Changing a minibinder against MraZ

The starting design is an 88-residue helical minibinder that rests its second and fourth helices against the transcriptional regulator MraZ from Oscillospiraceae.

Target sequence: MQFNGYYDRTLDAKKRIVMPPKIRDMIGSKEFVVFCKPGENFLRIYRQEQWEEITNELLFVNDGVERTKLQRTIFLNSENCEMDSQSRVLLPTRFIEKAGITRDIVIIGVGQRAEIWAKDRFDEMMNENSEPVDFVLPF

Starting design: GPASEEQIDADVRESVRVIRELRREYAGDSEEAAREFRHAVIRHLMKRLREAQARGDEALYRRLLRAARRRLRDDRRLQAILDFVFEL

The predicted pose of the binder on its target:
């Protein structure tokens, strides 16, 4: 199952967004996970089952101090979210701030996940054709 | 510091060889065999990519990750894990 598409959305006065129907259908559940990976300035959306599989396998293969660092990174920077009956989701304030979202957002599907971007940051990223972002694991 | 092109090629071939060996070691149709394979590959790649990162060897890092993604392209769960942990 692959996430795809490009969707302009806005953050409403109550800090909610309307999930695009195709992204909602790809999630396949009211519940999902939002993750702001350290060093990134956008939000990742994962299906709940996928999130659990990824994180459980990563934690299992690490031990000691490295597992503890990974736990902190994963769970301090993620939030379990739920869509309401109108497919709206409340974004945590800390994620809105980290992603630099004021009002205009873009939701995209990129295969294995969806992403939520502040519109201006998304446009800048696309125009600059930037190098791949260096990934820094906190472990 | 950054390795020569020859050293990078050798390191990538070695990593591919290890992944190939792990696939044979954990061959089987059970969910347990698949999980053990994934864990072994993740452990291997995290070690190698951390080492490249610690040396600031971006070329080796990118080459290792690209080779791993290619060799593991049929494993959707591993691809999701690689995309979660590593970018490229």
């Amino acid at each position: 199952m692959q996430f795809n598409g490009y969707y302009d959305r806005t953050l409403d006065a109550k800090k909610r967004i309307v999930m695009p129907p195709k992204i909602r259908d790809m999630i396949g559940s009211k519940e999902f996970v939002v993750f702001c990976k350290p060093g990134e300035n956008f939000l990742r959306i994962y299906r709940q089952e996928q999130w659990e599989e990824i994180t459980n396998e990563l934690l299992f293969v690490n031990d000691g101090v490295e597992r503890t660092k990974l736990q902190r990174t994963i769970f301090l920077n993620s939030e379990n979210c739920e869509m309401d009956s109108q497919s709206r989701v409340l974004l945590p304030t800390r994620f809105i701030e980290k992603a630099g979202i004021t009002r205009d957002i873009v939701i995209i599907g990129v295969g294995q996940r969806a992403e939520i971007w502040a519109k201006d940051r998304f446009d800048e990223m696309m125009n600059e054709n930037s190098e791949p972002v260096d990934f820094v694991l906190p472990f | 510091g950054p390795a020569s092109e020859e050293q990078i090629d050798a390191d990538v071939r070695e990593s591919v060889r290890v992944i190939r060996e792990l696939r044979r070691e954990y061959a089987g149709d059970s969910e347990e065999a698949a999980r053990e394979f994934r864990h072994a590959v993740i452990r291997h790649l995290m070690k190698r990519l951390r080492e490249a990162q610690a040396r600031g060897d971006e070329a080796l890092y990118r080459r290792l990750l690209r080779a791993a993604r290619r060799r593991l392209r049929d494993d959707r769960r591993l691809q999701a894990i690689l995309d979660f942990v590593f970018e490229l």

On binder helix 4, Phe84 sits among the target's Phe35, Tyr46, Trp51, Ile54, Leu58 and Ile74, with the binder's Ala80, Ile81 and Val85 alongside. On helix 2, His39 and Ile42 cover the target's Val61. Around these largely nonpolar patches, binder arginines pair with the target's Glu53, Glu57 and Glu66. All structures and effects on binding described here are computed, not measured.

1. What does Ile42Leu do on binder helix 2? Computed binding goes up, and the change is carried into the running best. Both side chains rest against the target's Val61, so the contacts alone do not explain the gain. Leucine is just as nonpolar but branches farther from the backbone, which may suit the helix and the surface of Val61 better.

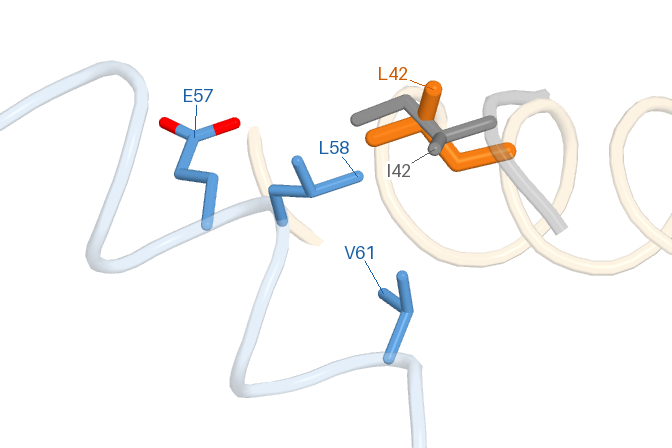
Ile42Leu beside the target's Glu57, Leu58 and Val61, with the old side chain in gray, the new one in orange and target residues in blue. Here and below, any dashes link polar atoms that lie close in one sampled model; only those that persist from model to model count as bonds in the text.

2. How does Arg38Asn, also on helix 2, fare? Predicted affinity stays about level, and the running best keeps arginine. Arg38 forms a salt bridge with the target's Glu57, whereas the shorter, neutral asparagine finds no lasting partner. That charge pair seems to add little by itself.

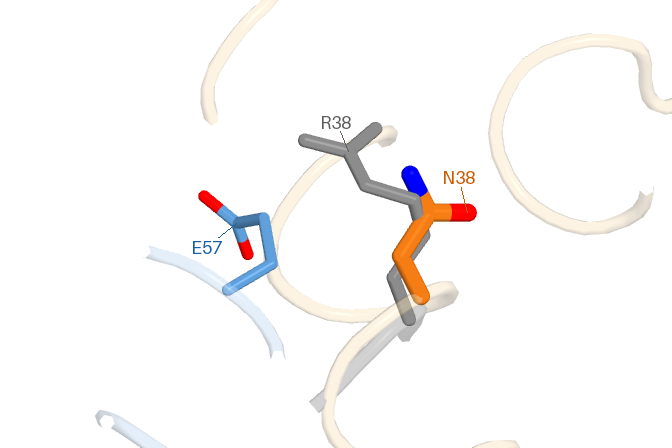
Arg38Asn shown with the target's Glu57.

3. What comes of Asp83Glu on helix 4? It roughly ties in the prediction and is not kept. The aspartate side chain only grazes the target's Arg44 and Arg113, while glutamate, with the same charge and an extra carbon, lies against the target's Gln112. The longer reach brings a different partner but no evident benefit.

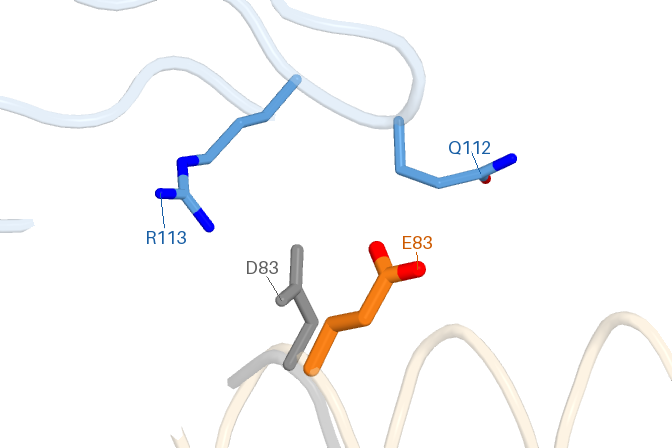
Asp83Glu near the target's Gln112 and Arg113.

4. What happens with Phe84Tyr on helix 4? Computed binding goes down sharply, so phenylalanine stays. Its ring occupies the pocket lined by the target's Phe35, Tyr46, Trp51, Ile54, Leu58 and Ile74, but the tyrosine variant cannot be placed reliably on the target. Tyrosine adds only a hydroxyl, which suggests that the pocket lacks room for it or cannot repay the cost of burying a polar group.

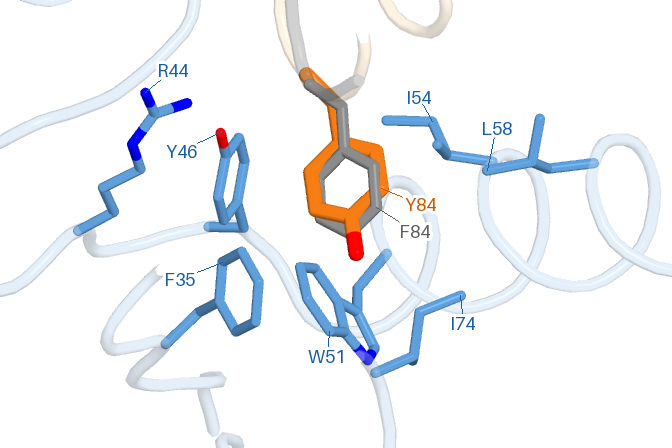
Phe84Tyr among the target's Phe35, Arg44, Tyr46, Trp51, Ile54, Leu58 and Ile74.

5. How do Arg43Ile on helix 2 and Asp83Lys on helix 4 do together? The pair comes out behind in the prediction and is dropped. Isoleucine touches the target's Val61 as arginine did, and lysine trades aspartate's faint contact with the target's Arg44 and Arg113 for Gln112. The binder shifts: its Leu88 gains a backbone hydrogen bond to the target's Lys37, while its Phe84 loses touch with the target's Phe35. A positive charge near those arginines may be unwelcome, but this round cannot separate the changes.

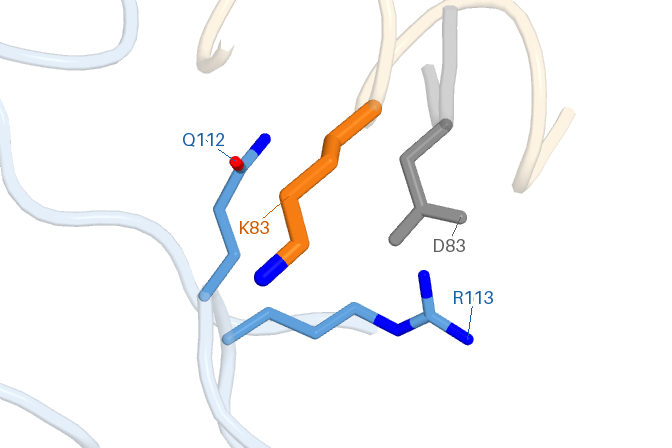
Asp83Lys with the target's Gln112 and Arg113.

6. What about His39Asn on helix 2 with Asp83Tyr on helix 4? Predicted affinity falls steeply, and neither is kept. In the running best, His39 lies against the target's Phe60 and Val61, and Asp83 skims its Arg44 and Arg113. The variant yields no trustworthy complex, so the cause could be the lost histidine ring, the added bulk of tyrosine, or both.

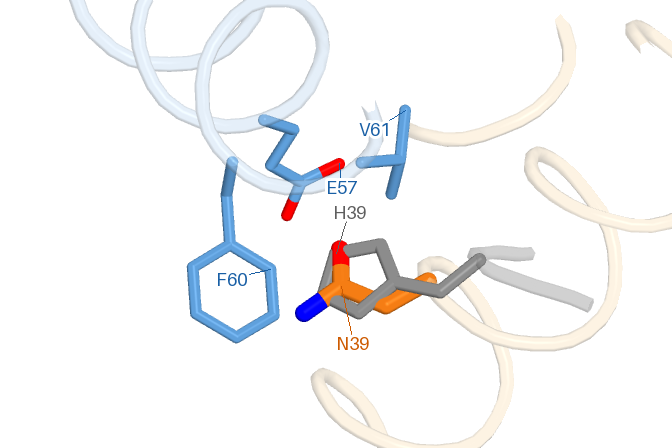
His39Asn beside the target's Glu57, Phe60 and Val61.

7. Where do Arg50Met on helix 2 and Phe84Thr on helix 4 leave the design? It comes out far behind in the prediction, and the running best stands. Arg50 makes a hydrogen bond to the target's Asn62 and a salt bridge to its Glu66, which methionine cannot reproduce. Threonine is much too small to replace Phe84 in the aromatic pocket. No dependable binding position emerges, and although an emptied pocket is a likely cause, both losses may count.

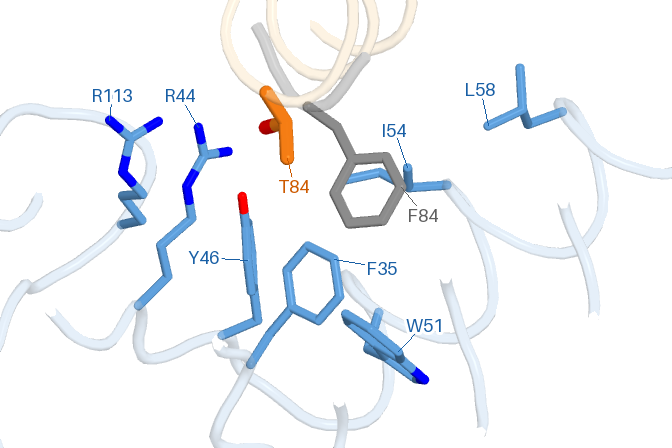
Phe84Thr, with the variant laid onto the earlier design's pose, among the target's Phe35, Arg44, Tyr46, Trp51, Ile54, Leu58 and Arg113.

8. What is the effect of Ile81Val on helix 4? Computed binding hardly moves, so isoleucine remains. The smaller valine still meets the target's Ile54 and Glu57 and now touches Leu58 too. Elsewhere, the binder's Glu87 gains a salt bridge with the target's Arg44 but also approaches its like-charged Glu40. Position 81 appears to tolerate a little less bulk.

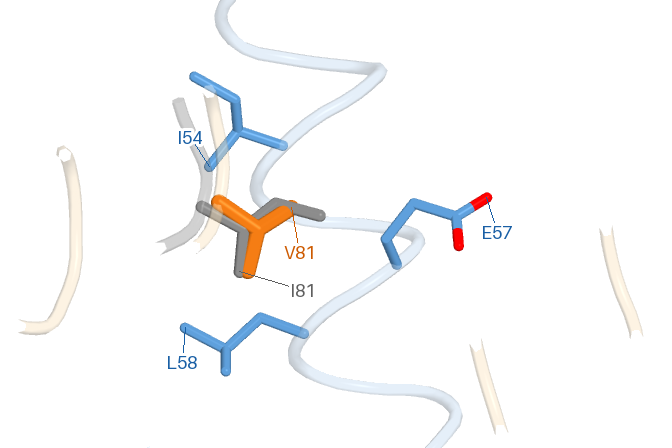
Ile81Val with the target's Ile54, Glu57 and Leu58.

9. How does Leu42Met on helix 2 compare? It is expected to hurt, and leucine is retained. Methionine keeps the contact with the target's Val61 and extends to Leu58, so touching more of the target is no guarantee of improvement. Its flexible chain may cost more to hold in place than the compact leucine does.

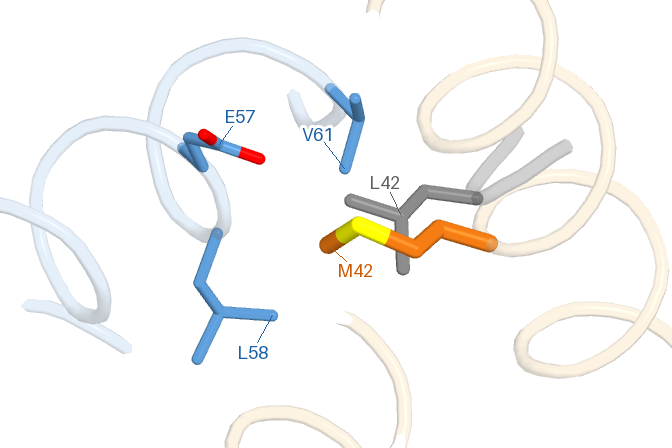
Leu42Met beside the target's Glu57, Leu58 and Val61.

10. What follows from Arg43Met on helix 2 plus Arg77His on helix 4? Predicted affinity falls, and both are set aside. Methionine preserves the contact with the target's Val61, while histidine stays against the target's Glu53 without arginine's salt bridge. That lost bridge is the visible difference, but it need not be the cause, since replacing Arg43 may carry its own cost.

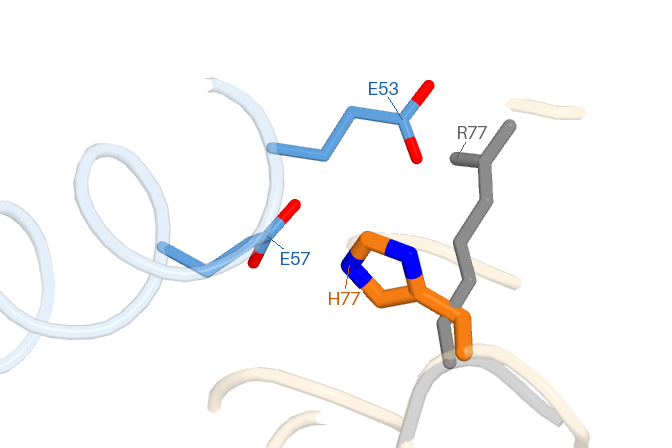
Arg77His near the target's Glu53 and Glu57.

11. What do the neighboring helix 2 changes Leu42Ala and Arg43Leu bring? Computed binding goes down a long way, leaving the running best as it is. Leu42 and Arg43 both lean on the target's Val61, and without them the binder has no convincing placement. Alanine probably leaves a gap over Val61, though the leucine at 43 may share the blame.

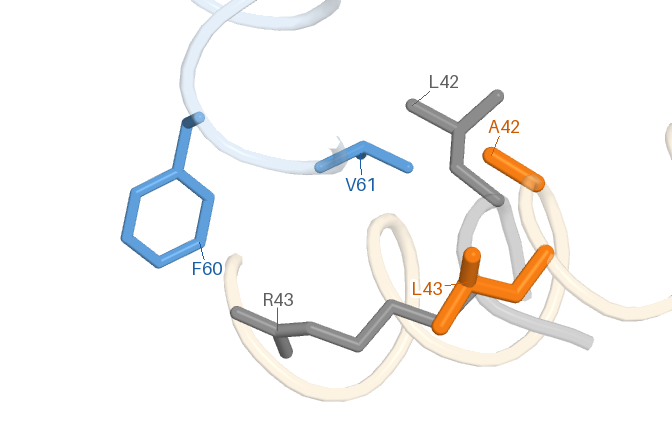
Arg43Leu and Leu42Ala with the target's Phe60 and Val61.

12. How does Glu87Gly, in the binder's tail after helix 4, turn out? It comes out ahead in the prediction and joins the running best. Although Glu87 pairs with target arginines in the starting model, it holds no steady contact going into this round, and glycine only brushes the target's Lys37, Glu40 and Arg44. The gain may come from removing a negative charge near Glu40 or from letting the tail bend more freely.

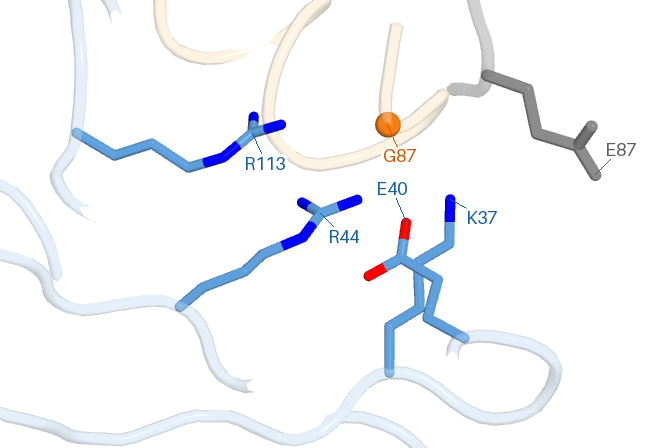
Glu87Gly, with the old binder laid onto the new pose, near the target's Lys37, Glu40, Arg44 and Arg113.

13. What happens when His39Phe on helix 2 accompanies Ala80Val on helix 4? The combination is expected to hurt badly and is not adopted. Phenylalanine keeps histidine's contacts with the target's Phe60 and Val61 and adds Glu57, while valine meets the target's Ile54 as alanine did. However, the binder's Arg43 leaves Val61, and its Asp83 loses a backbone hydrogen bond to the target's Arg44. Extra bulk at either site may prop the surfaces apart.

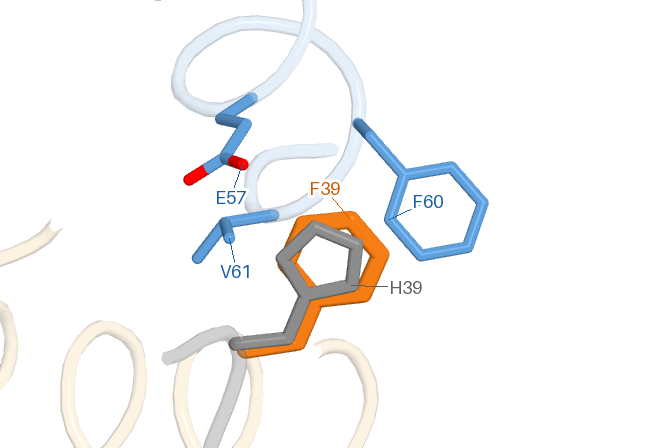
His39Phe beside the target's Glu57, Phe60 and Val61.

14. What does Ile81Thr do on helix 4? Predicted affinity is essentially unchanged, and isoleucine stays. Threonine touches the target's Leu58 in place of Ile54 and Glu57, and the binder's Ala80 picks up the target's Gln112. Since both valine and the more polar threonine are tolerated, position 81 seems less demanding than its nonpolar contacts would suggest.

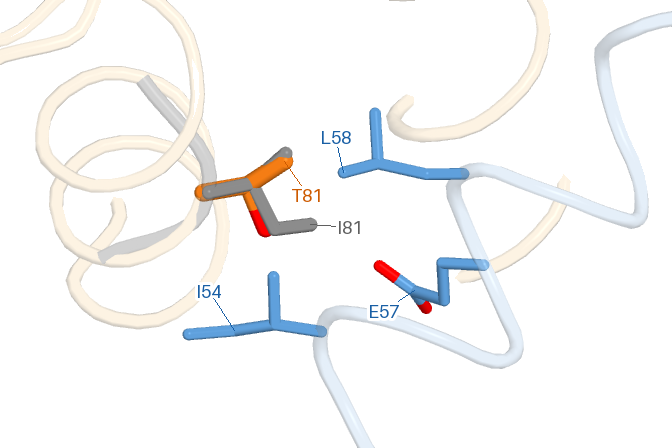
Ile81Thr with the target's Ile54, Glu57 and Leu58.

15. How do Ala80Ile and Phe84Gln, a turn apart on helix 4, fare? They come out well behind in the prediction, a large loss, and are discarded. Ala80 sits against the target's Ile54, and Phe84 fills the pocket while making a backbone hydrogen bond to the target's Arg44. The variant finds no reliable fit. Polar glutamine is presumably a poor substitute for a buried ring, and isoleucine may add crowding.

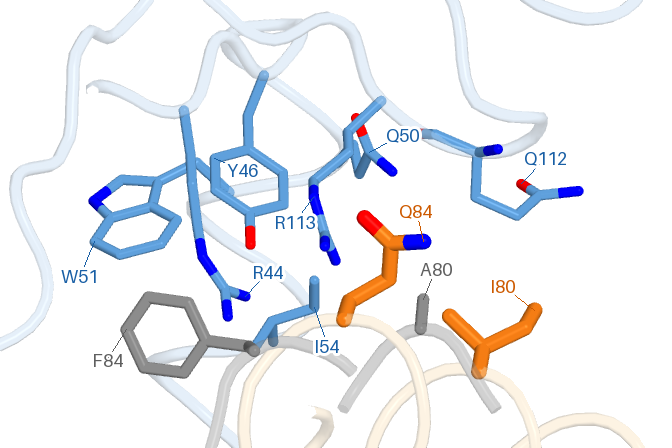
Phe84Gln and Ala80Ile among the target's Arg44, Tyr46, Gln50, Trp51, Ile54, Gln112 and Arg113.

16. What comes of Arg77Leu with Val85Ala, both on helix 4? Predicted affinity rises, and both enter the running best. Leucine gives up arginine's salt bridges to the target's Glu53 and Glu57 and simply rests against Glu53. Alanine retains valine's backbone hydrogen bond to the target's Lys37 and its contact with Leu58. The bridges therefore look dispensable here. Alanine's stronger preference for helices over valine's may contribute, but neither change can be credited alone.

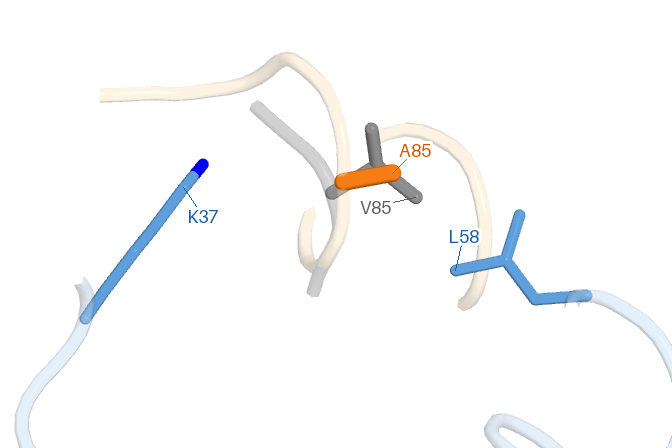
Val85Ala near the target's Lys37 and Leu58.

17. What is the effect of His39Asp on helix 2? Computed binding goes down, so histidine is kept. Aspartate still touches the target's Phe60 and Val61, but it puts a negative charge beside the target's Glu57, where histidine makes a hydrogen bond. The binder's Arg38 also loses its salt bridge to Glu57. Repulsion between the acidic side chains is a plausible explanation.

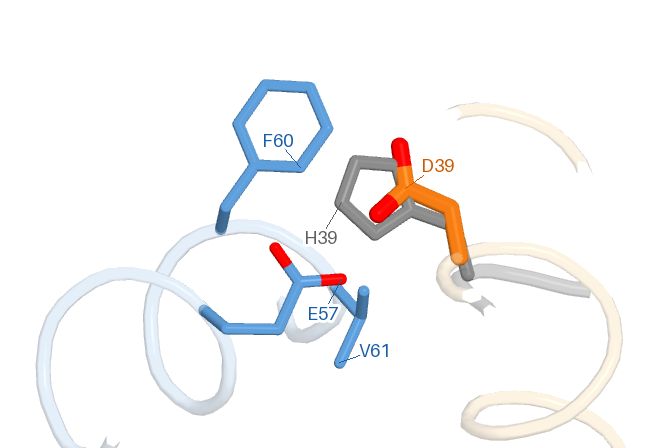
His39Asp beside the target's Glu57, Phe60 and Val61.

18. What about Met46Gln on helix 2 with Gln79Met on helix 4? Together they are expected to help, and both are carried forward. Met46 lies against the target's Leu58 and Asn62, whereas glutamine forms a hydrogen bond with Asn62, pairing one amide with another. Position 79 hardly reaches the target's Gln112 before or after. The new bond is an appealing reason for the gain, though no round isolates it.

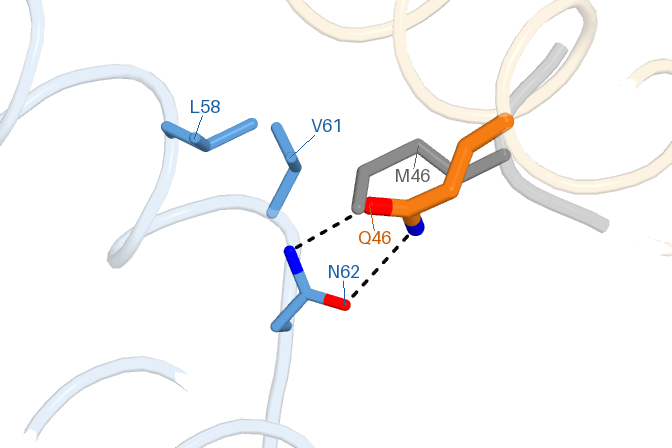
Met46Gln with the target's Leu58, Val61 and Asn62.

19. How does Phe84Tyr on helix 4 do in the present running best? Predicted affinity again falls sharply, and phenylalanine remains. This time tyrosine is modelled in the pocket, keeping the backbone hydrogen bonds to the target's Lys37 and Arg44 and most ring contacts, but losing the target's Ile74. As in round 4, the hydroxyl seems ill suited to this nonpolar site.

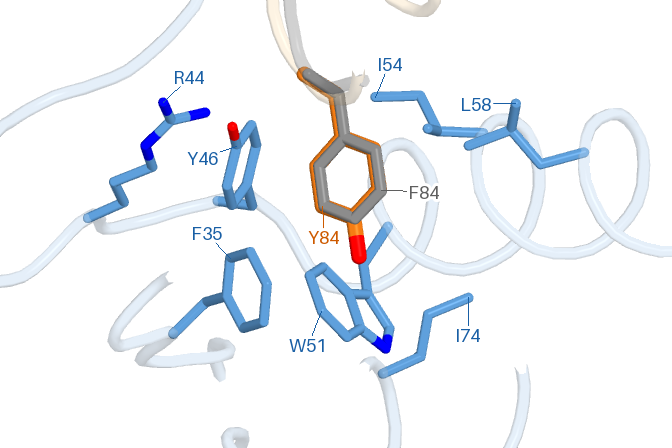
Phe84Tyr among the target's Phe35, Arg44, Tyr46, Trp51, Ile54, Leu58 and Ile74.

The overall best is the design from round 18, carrying Ile42Leu, Met46Gln, Arg77Leu, Gln79Met, Val85Ala and Glu87Gly. It comes out far ahead of the start in the prediction, and its interface is modelled with confidence.

Final design: GPASEEQIDADVRESVRVIRELRREYAGDSEEAAREFRHAVLRHLQKRLREAQARGDEALYRRLLRAARRRLRDDRLLMAILDFAFGL

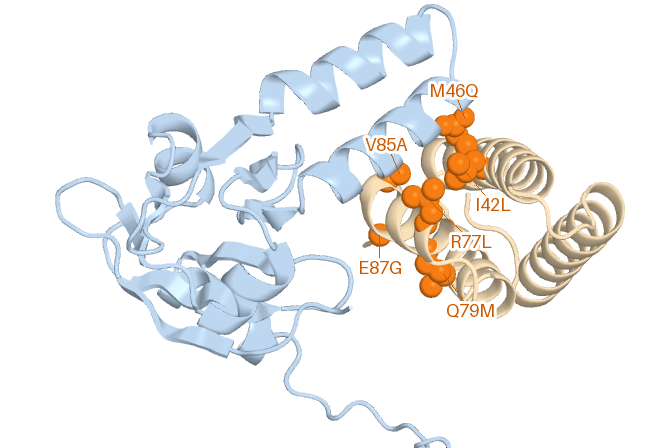
The whole final complex, with the target in pale blue, the binder in pale orange and side chains that differ from the start as orange spheres.

Above all, the predictions favor phenylalanine at binder position 84, in the pocket around the target's Phe35, Tyr46 and Trp51. Even tyrosine is heavily penalized, as are the pairs containing threonine or glutamine there. At the target's Phe60 and Val61, they favor histidine at binder position 39, which also hydrogen bonds to the target's Glu57, and leucine over isoleucine or methionine at 42. An acidic side chain at 39 is best avoided.

Paired changes give less certain guidance. Every variant that replaces the binder's Arg43 or enlarges its Ala80 loses computed binding, while Gln46 with Met79, and Leu77 with Ala85, gain it. In the tail, glycine is preferred to glutamate at 87. The binder tolerates asparagine at 38, valine or threonine at 81 and glutamate at 83. Overall, the predictions favor a close nonpolar fit edged with hydrogen bonds, including backbone bonds to the target's Lys37 and Arg44, and they depend less on salt bridges from binder positions 38 and 77.